# Interface mutations in a minibinder against a *Moraxella* cytoplasmic protein

A phenylalanine close to the target's N-terminus gives this site its character: it offers a broad aromatic face to the binder, among aliphatic residues and lysines. The target is a cytoplasmic protein from *Moraxella*, possibly one domain of it. Structures and binding outcomes alike are model outputs here; none is a laboratory measurement.

Target sequence: MKSYPIFELKALHGLCTNHRNLLKKYQQCACFHCLTYFDYSDIQKEDWIDNNDTALCPYCGIDAVLPNDFNNLIEENLLKTMQKYFFS

Starting minibinder sequence: NSGKLVVITAADKNGNEVRMPIALAGLEDGKEQRALLVEFLKSVGMSPEEAEHYLEEVLARVSKELSPEEVEALREFFKEVLKEFEEELRAAAQ

Predicted complex (target, then binder):
């Protein structure tokens, strides 16, 4: 099982705020609180905070949404590791 | 925000792939992002000379997809990272 250095987890955590343009560009999203993958279009108007620039997860309501690019930046084990590190 | 993400990768000292995502938005106030990239360089085990060469290769690779302003911002960001990396290595040698 791949382990992830803390600096990588922290760098990814920095992508969960003020990221609307990034989410729109990549269209794929992942939440590291509830471990749900979903589409940018799932995010409703009321789910945006921080001057409509930060998404709340449309499934759990937590501001833990990451962009997931075409290269599958956020694989399942990484998402689980993020959950464990930030929410355990 | 530009909405652009640069992801760089290398093998650490054990041969494991490590990654460093860099969001181009806010690089001018990117103190935490600089510290994290310094940790990446240390994890890979680069000398300052190797790190400088590596970051120049990253710049060359991504420049085709970035605006001139974005390239310059990223270049200045890497320059500050290299300065901080050298400072930390020098401090650790005492």
């Amino acid at each position: 099982m791949k382990s992830y250095p803390i600096f990588e987890l922290k760098a990814l955590h920095g992508l969960c705020t003020n990221h609307r343009n990034l989410l729109k560009k990549y269209q794929q999203c992942a939440c590291f609180h509830c471990l749900t993958y979903f589409d940018y279009s799932d995010i409703q108007k009321e789910d945006w905070i921080d001057n409509n620039d930060t998404a709340l997860c449309p499934y759990c309501g937590i501001d833990a949404v990451l962009p997931n690019d075409f290269n599958n930046l956020i694989e399942e084990n990484l998402l689980k590791t993020m959950q464990k590190y930030f929410f355990s | 925000n530009s909405g652009k993400l640069v992801v760089i990768t290398a093998a650490d000292k054990n041969g494991n792939e490590v990654r460093m995502p860099i969001a181009l938005a806010g690089l001018e106030d990117g103190k935490e992002q600089r510290a994290l990239l310094v940790e990446f360089l240390k994890s890979v085990g680069m000398s300052p000379e190797e790190a400088e060469h590596y970051l120049e290769e990253v710049l060359a690779r991504v420049s085709k997809e970035l605006s001139p302003e974005e390239v310059e911002a990223l270049r200045e960001f890497f320059k500050e990272v290299l300065k901080e990396f050298e400072e930390e290595l020098r401090a650790a040698a005492q």

The phenylalanine is the target's Phe7. In the starting model, Leu36, Glu39, Phe40 and Ser43 on the binder's first helix pack against it. Beside them, the binder's second strand places Val18 on the target's Pro5, Met20 on Ala11, and Pro21 on Ala11, Leu12 and Leu15. Binder Arg19 forms salt bridges with target Glu8 and Glu75, while binder Leu5 and Val7 cover target Leu15 and Leu73. Each mutant below is compared with the running best, which at first is this design.

## Serine for Gly3, glutamine for Glu17, proline for Glu28, alanine for Val81

In silico, the affinity of the mutant with serine in place of Gly3, glutamine in place of Glu17, proline in place of Glu28 and alanine in place of Val81 is on par with the running best, which stays unchanged. Binder Ser3 packs on target Asn21 and gains a backbone hydrogen bond to Lys25. Gln17 loses the backbone hydrogen bond to target Lys2, and binder Asn1 loses its bonds to Asn21 and Asp53. Positions 28 and 81 touch nothing on the target. Gains and losses plausibly offset each other.

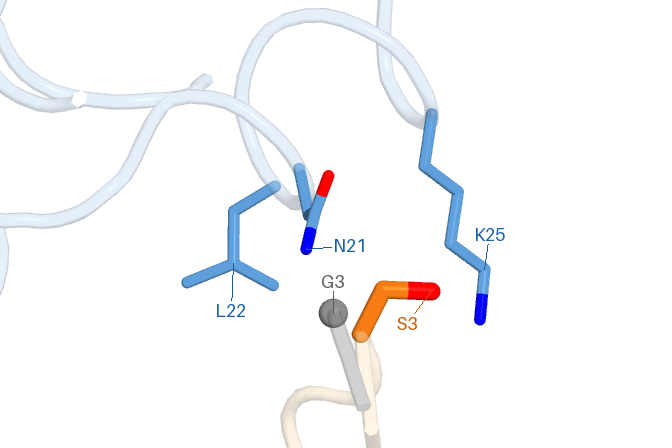
Close-up of serine in place of binder Gly3, with target Asn21, Leu22 and Lys25; old side chain gray, new one orange, target residues blue. Here and below, any dashes link polar atoms that lie close in one sampled model; the description keeps to bonds found in a majority of the models.

## Serine for Ala25, glutamine for Glu56

Once serine takes the place of Ala25 and glutamine that of Glu56, the binder is predicted to grip the target about as tightly as the running best does. The running best is kept. Neither position has a steady target contact before or after. Binder Asn1 again loses its hydrogen bonds to target Asn21 and Asp53, which suggests that those bonds contribute little.

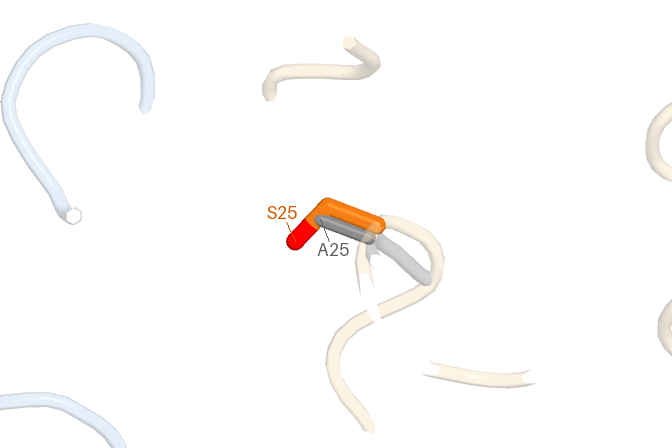
Close-up of serine in place of binder Ala25, with no target residue close enough to be drawn.

## Leucine for Val18, leucine for Phe40, threonine for Ser47, aspartate for Glu52

Leucine in place of Val18, leucine in place of Phe40, threonine in place of Ser47 and aspartate in place of Glu52 leave a far weaker binder, by prediction, and the running best stands. Val18 had packed on target Pro5 and Phe40 on target Phe7; positions 47 and 52 had no steady contact. The mutant's placement is too uncertain for its new contacts to be read. Losing the aromatic ring opposite Phe7 may contribute, but the mutations are not separated.

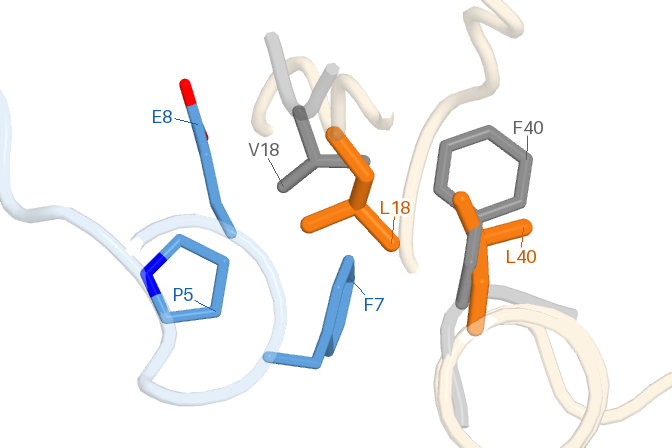
Close-up of leucine in place of binder Val18 and Phe40, with target Pro5, Phe7 and Glu8.

## Serine for Ala25, tyrosine for Glu32, aspartate for Glu39, serine for Ala93

Computationally, the binder carrying serine in place of Ala25, tyrosine in place of Glu32, aspartate in place of Glu39 and serine in place of Ala93 binds favorably compared with the running best, and all four mutations are carried forward. Glu32 had no steady contact, whereas Tyr32 packs on target Lys10. Asp39 keeps the contact with Phe7, and positions 25 and 93 remain without steady partners. The new tyrosine contact is a likely contributor, though no mutant isolates it.

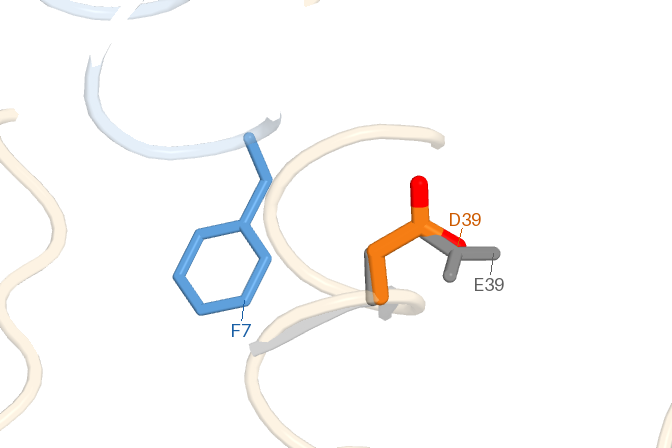
Close-up of aspartate in place of binder Glu39, with target Phe7.

## Tyrosine for Gly3, phenylalanine for Leu5, glutamine for Leu36, isoleucine for Phe40

In silico, the affinity of the mutant with tyrosine in place of Gly3, phenylalanine in place of Leu5, glutamine in place of Leu36 and isoleucine in place of Phe40 declines sharply relative to the running best, which is retained. Gly3 had lain lightly against target Asn21, Leu22 and Lys25, and Leu5 had packed on Leu15 and Tyr26. Leu36 had covered Phe7, Lys10 and Ala11, with Phe40 also on Phe7. No replacement contact can be trusted. A polar glutamine facing this largely hydrophobic patch is one plausible cost among several.

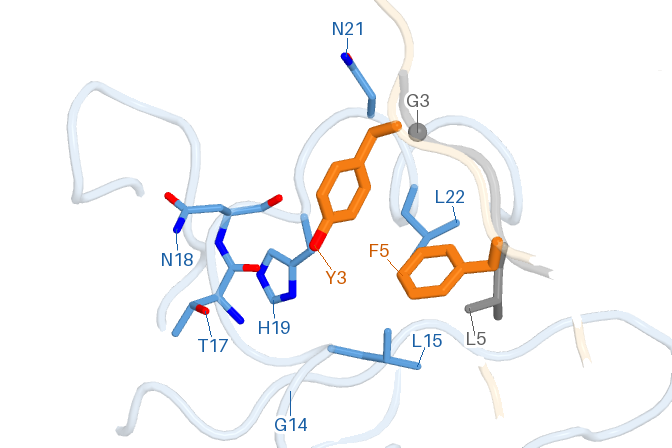
Close-up of phenylalanine in place of binder Leu5 and tyrosine in place of Gly3, laid onto the earlier design's pose, with target Gly14, Leu15, Thr17, Asn18, His19, Asn21 and Leu22.

## Histidine for Asn1, valine for Lys4, isoleucine for Leu36, tryptophan for Asp39

Once histidine replaces Asn1, valine Lys4, isoleucine Leu36 and tryptophan Asp39, the binder is expected to grip the target far more loosely than the running best does. Nothing is carried forward. Asn1 had made a backbone hydrogen bond to target Asn21, Lys4 had lain near Leu22 and Lys25, and Leu36 and Asp39 had both packed on Phe7. The model gives no dependable new arrangement. Tryptophan is much larger than aspartate and may not fit beside Phe7, but the fault could lie elsewhere.

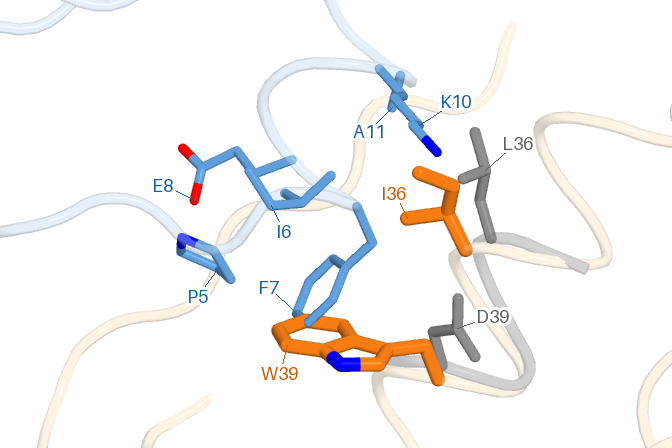
Close-up of isoleucine in place of binder Leu36 and tryptophan in place of Asp39, laid onto the earlier design's pose, with target Pro5, Ile6, Phe7, Glu8, Lys10 and Ala11.

## Glutamine for Glu17, serine for Val18, glutamate for Asp39, alanine for Val81

Glutamine in place of Glu17, serine in place of Val18, glutamate in place of Asp39 and alanine in place of Val81 leave the binder a far weaker one in the model, so the running best remains. Val18 had packed on target Pro5 and Phe7; Ser18 only grazes them and Glu8. Binder Met20 also loses Phe7. Gln17 stays loosely near Lys2, Glu39 still packs on Phe7, and position 81 has no contact. Serine's small, polar side chain probably covers the hydrophobic surface less well.

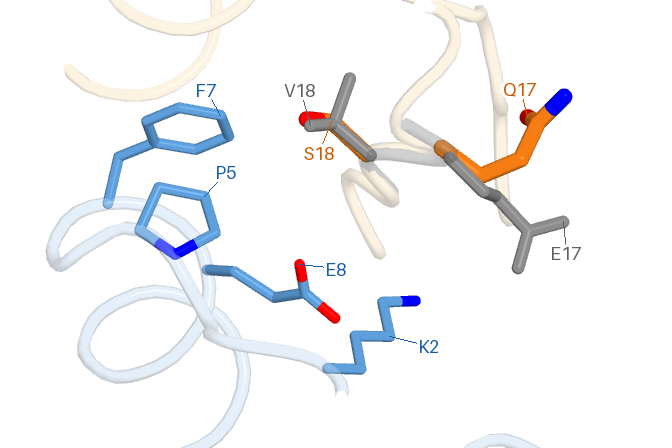
Close-up of serine in place of binder Val18 and glutamine in place of Glu17, with target Lys2, Pro5, Phe7 and Glu8.

## Methionine for Lys4, glutamate for Lys31

Computationally, the binder carrying methionine in place of Lys4 and glutamate in place of Lys31 binds favorably compared with the running best, and both mutations are carried forward. Met4 keeps light contact with target Leu22 and Lys25 and now reaches Tyr26. Binder Leu5 gains a backbone hydrogen bond to Tyr26, and Pro21 packs on Leu15. Position 31 touches nothing in either model. Removing a positive charge near target Lys25 may help.

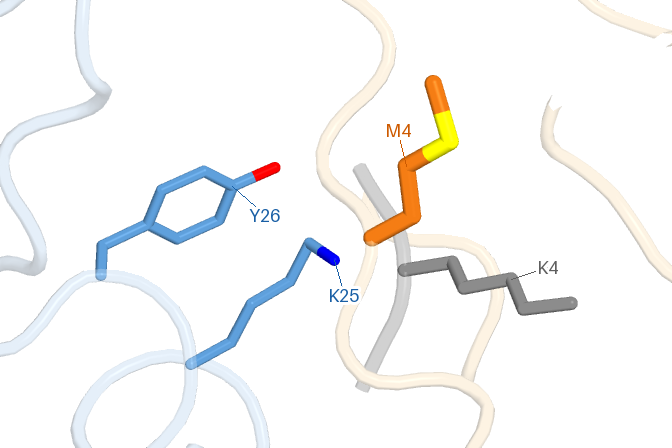
Close-up of methionine in place of binder Lys4, with target Lys25 and Tyr26.

## Isoleucine for Gly3, glutamine for Leu36

In silico, the affinity of the mutant with isoleucine in place of Gly3 and glutamine in place of Leu36 declines greatly relative to the running best, which holds its place. Yet Ile3 packs on target Asn21 and Leu22, Gln36 still reaches Phe7, Lys10 and Ala11, and binder Tyr32 gains a hydrogen bond to the backbone of Lys10. The contacts therefore do not explain the decline. Glutamine's polarity against Phe7 and Ala11 is a possible cause.

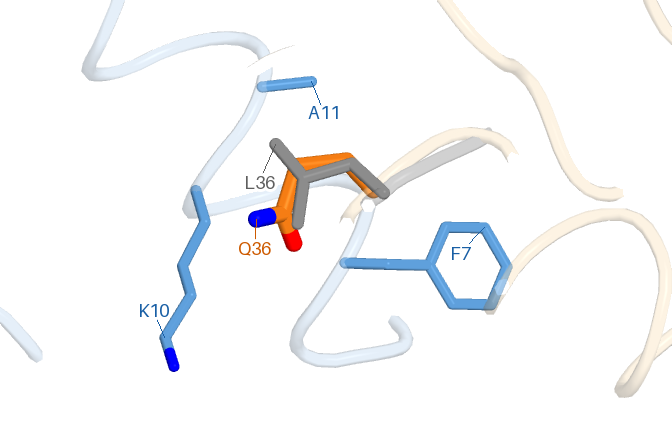
Close-up of glutamine in place of binder Leu36, with target Phe7, Lys10 and Ala11.

## Histidine for Leu5, lysine for Ser25

Once histidine replaces Leu5 and lysine replaces Ser25, the binder is predicted to grip the target far more loosely than the running best does, and neither mutation is kept. His5 packs on target Leu15, Leu22 and Tyr26 but loses the backbone hydrogen bond to Tyr26. Lys25 exchanges light contact with Asn18 and Asn21 for a salt bridge with Asp53. Binder Met20 no longer packs on Phe7. Histidine is more polar than leucine, which may suit the target's leucines poorly.

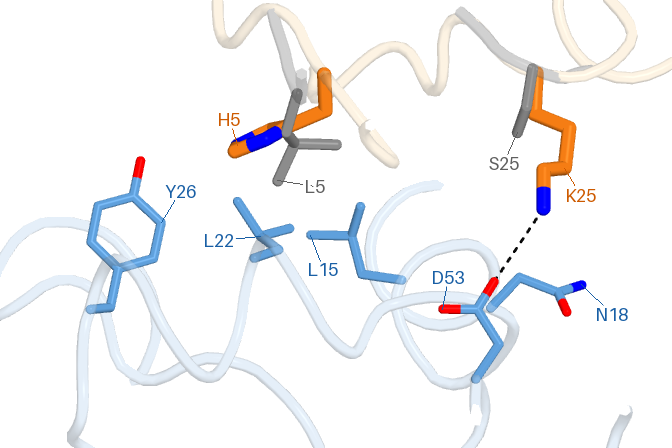
Close-up of histidine in place of binder Leu5 and lysine in place of Ser25, the old binder laid onto the new pose, with target Leu15, Asn18, Leu22, Tyr26 and Asp53.

## Serine for Gly3, isoleucine for Val18

Serine in place of Gly3 and isoleucine in place of Val18 leave the binder a weaker one, by prediction, and the running best is unchanged. Ser3 packs on target Asn21 and Lys25, where glycine had made only light contact. Ile18 keeps Pro5 but loses Phe7. That lost hydrophobic contact may outweigh the gain at position 3.

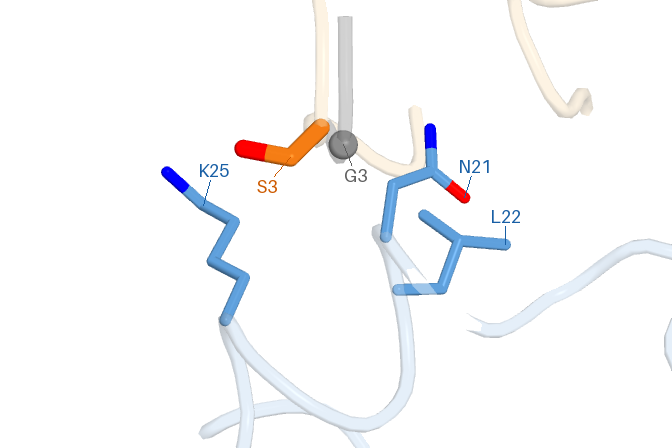
Close-up of serine in place of binder Gly3, with target Asn21, Leu22 and Lys25.

## Serine for Glu17, isoleucine for Asp39

Computationally, the binder carrying serine in place of Glu17 and isoleucine in place of Asp39 binds very unfavorably compared with the running best, which is kept. Glu17 had paired with target Lys2 through a backbone hydrogen bond and a salt bridge, and Asp39 had packed on Phe7. The mutant's own contacts are unresolved. Serine carries no charge to answer Lys2, a likely but unisolated cost.

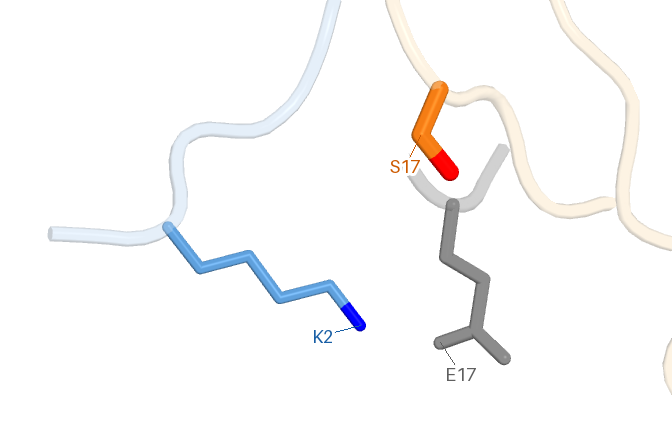
Close-up of serine in place of binder Glu17, with target Lys2.

## Glutamine for Ser2, threonine for Val7, aspartate for Glu17, phenylalanine for Leu36

In silico, the affinity of the mutant with glutamine in place of Ser2, threonine in place of Val7, aspartate in place of Glu17 and phenylalanine in place of Leu36 declines severely relative to the running best, which persists. Ser2 had made a backbone hydrogen bond to target Asn21, Val7 had packed on Leu73, Glu17 had paired with Lys2, and Leu36 had covered Phe7, Lys10 and Ala11. The new interface is not reliably placed. Phenylalanine's greater bulk at position 36 may be hard to accommodate, but any of the four could matter.

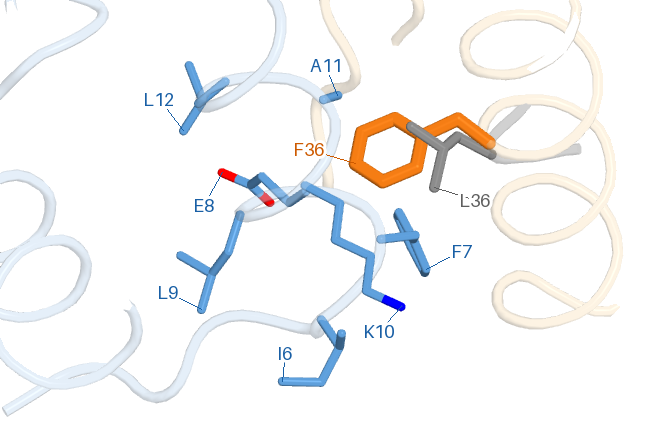
Close-up of phenylalanine in place of binder Leu36, laid onto the earlier design's pose, with target Ile6, Phe7, Glu8, Leu9, Lys10, Ala11 and Leu12.

## Serine for Gly3, lysine for Met4, isoleucine for Val18, arginine for Ala23

Once serine replaces Gly3, lysine Met4, isoleucine Val18 and arginine Ala23, the binder is expected to grip the target far more loosely than the running best does. The running best stays. The serine and isoleucine pair alone had a milder predicted cost, so lysine, arginine or both probably add to it. Met4 had lain near target Leu22, Lys25 and Tyr26, and Ala23 near Leu15 and Leu22. Large, charged arginine seems ill matched to those leucines, though the mutant's pose is uncertain.

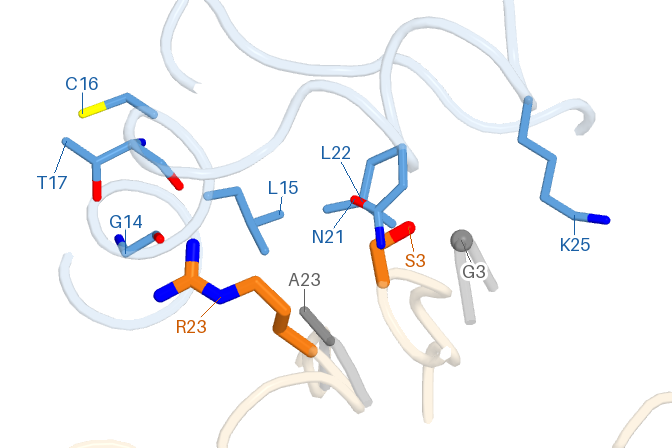
Close-up of arginine in place of binder Ala23 and serine in place of Gly3, laid onto the earlier design's pose, with target Gly14, Leu15, Cys16, Thr17, Asn21, Leu22 and Lys25.

## Tyrosine for Leu5, lysine for Glu17, glutamine for Tyr32, valine for Phe40

Tyrosine in place of Leu5, lysine in place of Glu17, glutamine in place of Tyr32 and valine in place of Phe40 leave a much weaker binder in the model, and none is carried forward. Leu5 had packed on target Leu15 and Tyr26, Glu17 had bridged to Lys2, Tyr32 had covered Lys10, and Phe40 had met Phe7. What replaces these contacts is unclear. Lysine at position 17 would face the like charge of Lys2, a plausible part of the loss.

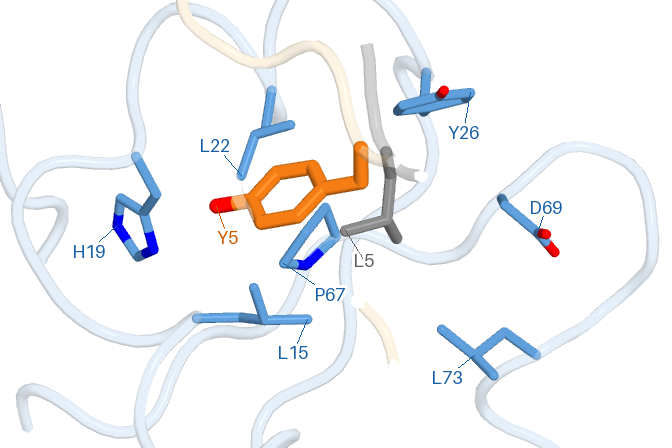
Close-up of tyrosine in place of binder Leu5, laid onto the earlier design's pose, with target Leu15, His19, Leu22, Tyr26, Pro67, Asp69 and Leu73.

## Arginine for Glu17, alanine for Val18, arginine for Leu36, glutamate for Asp39

Computationally, the binder carrying arginine in place of Glu17, alanine in place of Val18, arginine in place of Leu36 and glutamate in place of Asp39 binds far less favorably than the running best, which is retained. Glu17 had bridged to target Lys2, Val18 had packed on Pro5 and Phe7, and Leu36 and Asp39 had also met Phe7. No firm pose replaces them. The two arginines would bring positive charge towards Lys2 and Lys10, a probable source of repulsion.

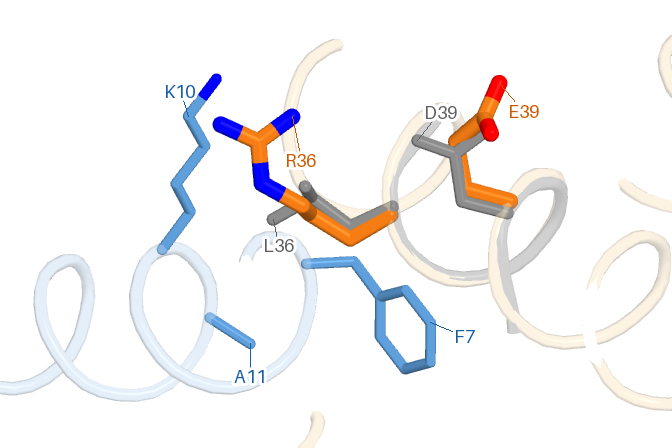
Close-up of arginine in place of binder Leu36 and glutamate in place of Asp39, laid onto the earlier design's pose, with target Phe7, Lys10 and Ala11.

## Tyrosine for Met20, asparagine for Tyr32, proline for Gln33, glutamate for Leu36

In silico, the affinity of the mutant with tyrosine in place of Met20, asparagine in place of Tyr32, proline in place of Gln33 and glutamate in place of Leu36 declines drastically relative to the running best. Met20 had packed on target Phe7 and Ala11, Tyr32 on Lys10, and Leu36 on all three. Gln33 had no steady contact. The mutant's interface cannot be read with confidence. Proline is poorly suited to the interior of a helix and may disturb the first one, but the other changes are equally open to blame.

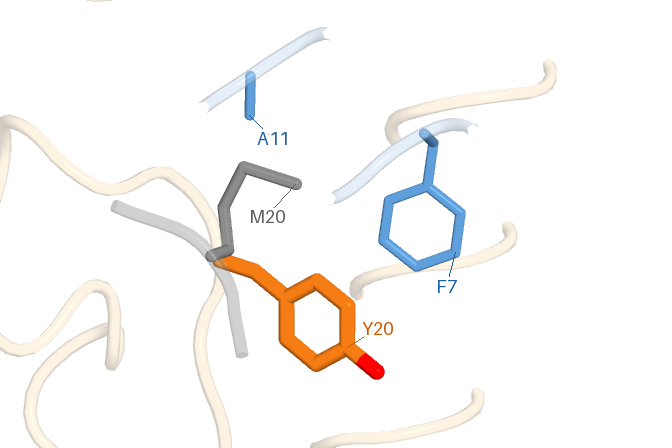
Close-up of tyrosine in place of binder Met20, with target Phe7 and Ala11.

## The resulting design

The best design overall is the one formed when methionine replaces Lys4 and glutamate replaces Lys31, on top of Ser25, Tyr32, Asp39 and Ser93. It is predicted to bind far better than the starting design.

Final minibinder sequence: NSGMLVVITAADKNGNEVRMPIALSGLEDGEYQRALLVDFLKSVGMSPEEAEHYLEEVLARVSKELSPEEVEALREFFKEVLKEFEEELRAASQ

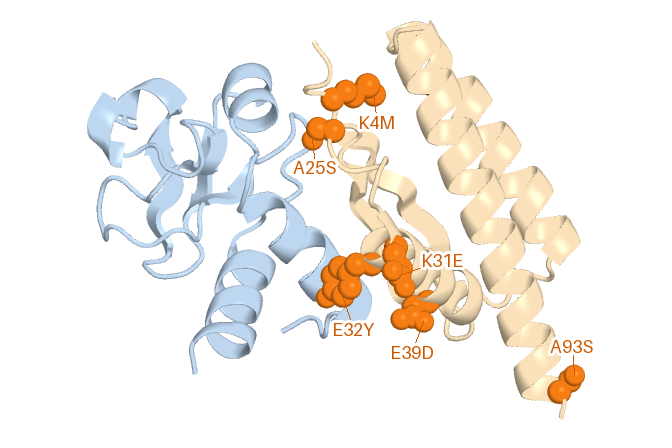
The whole final complex, target pale blue and binder pale orange, with side chains that differ from the start shown as orange spheres.

## What this target wants from a binder

The predictions favor a hydrophobic surface built around target Phe7. At position 36 the binder keeps leucine: glutamine, isoleucine, phenylalanine, arginine and glutamate all appear in much weaker predicted mutants, though always alongside other mutations. Phe40 follows the same pattern against leucine, isoleucine and valine. Val18 suits Pro5 and Phe7; serine and isoleucine there both loosen the contacts. Leu5 serves the Leu15 and Tyr26 region, where phenylalanine, histidine and tyrosine all accompany large predicted losses.

Around this core, charge matters. Glutamate at position 17 suits target Lys2, and the predictions caution against lysine or arginine there. Glutamine was tolerated in the starting design, so the need for glutamate may depend on context. Arg19, never varied, pairs with Glu8 in the final model. Tyrosine at position 32 offers a surface for Lys10, and an uncharged methionine at position 4 appears to suit the neighborhood of Lys25. Position 39 accepts a small acid beside Phe7, while tryptophan and isoleucine occur only in much weaker predicted mutants.

The predictions thus favor keeping leucine, valine and phenylalanine on the hydrophobic patch, placing acids near Lys2, and avoiding added positive charge beside the target's lysines. Because most mutations were tested together, these are preferences to check one at a time, not settled rules.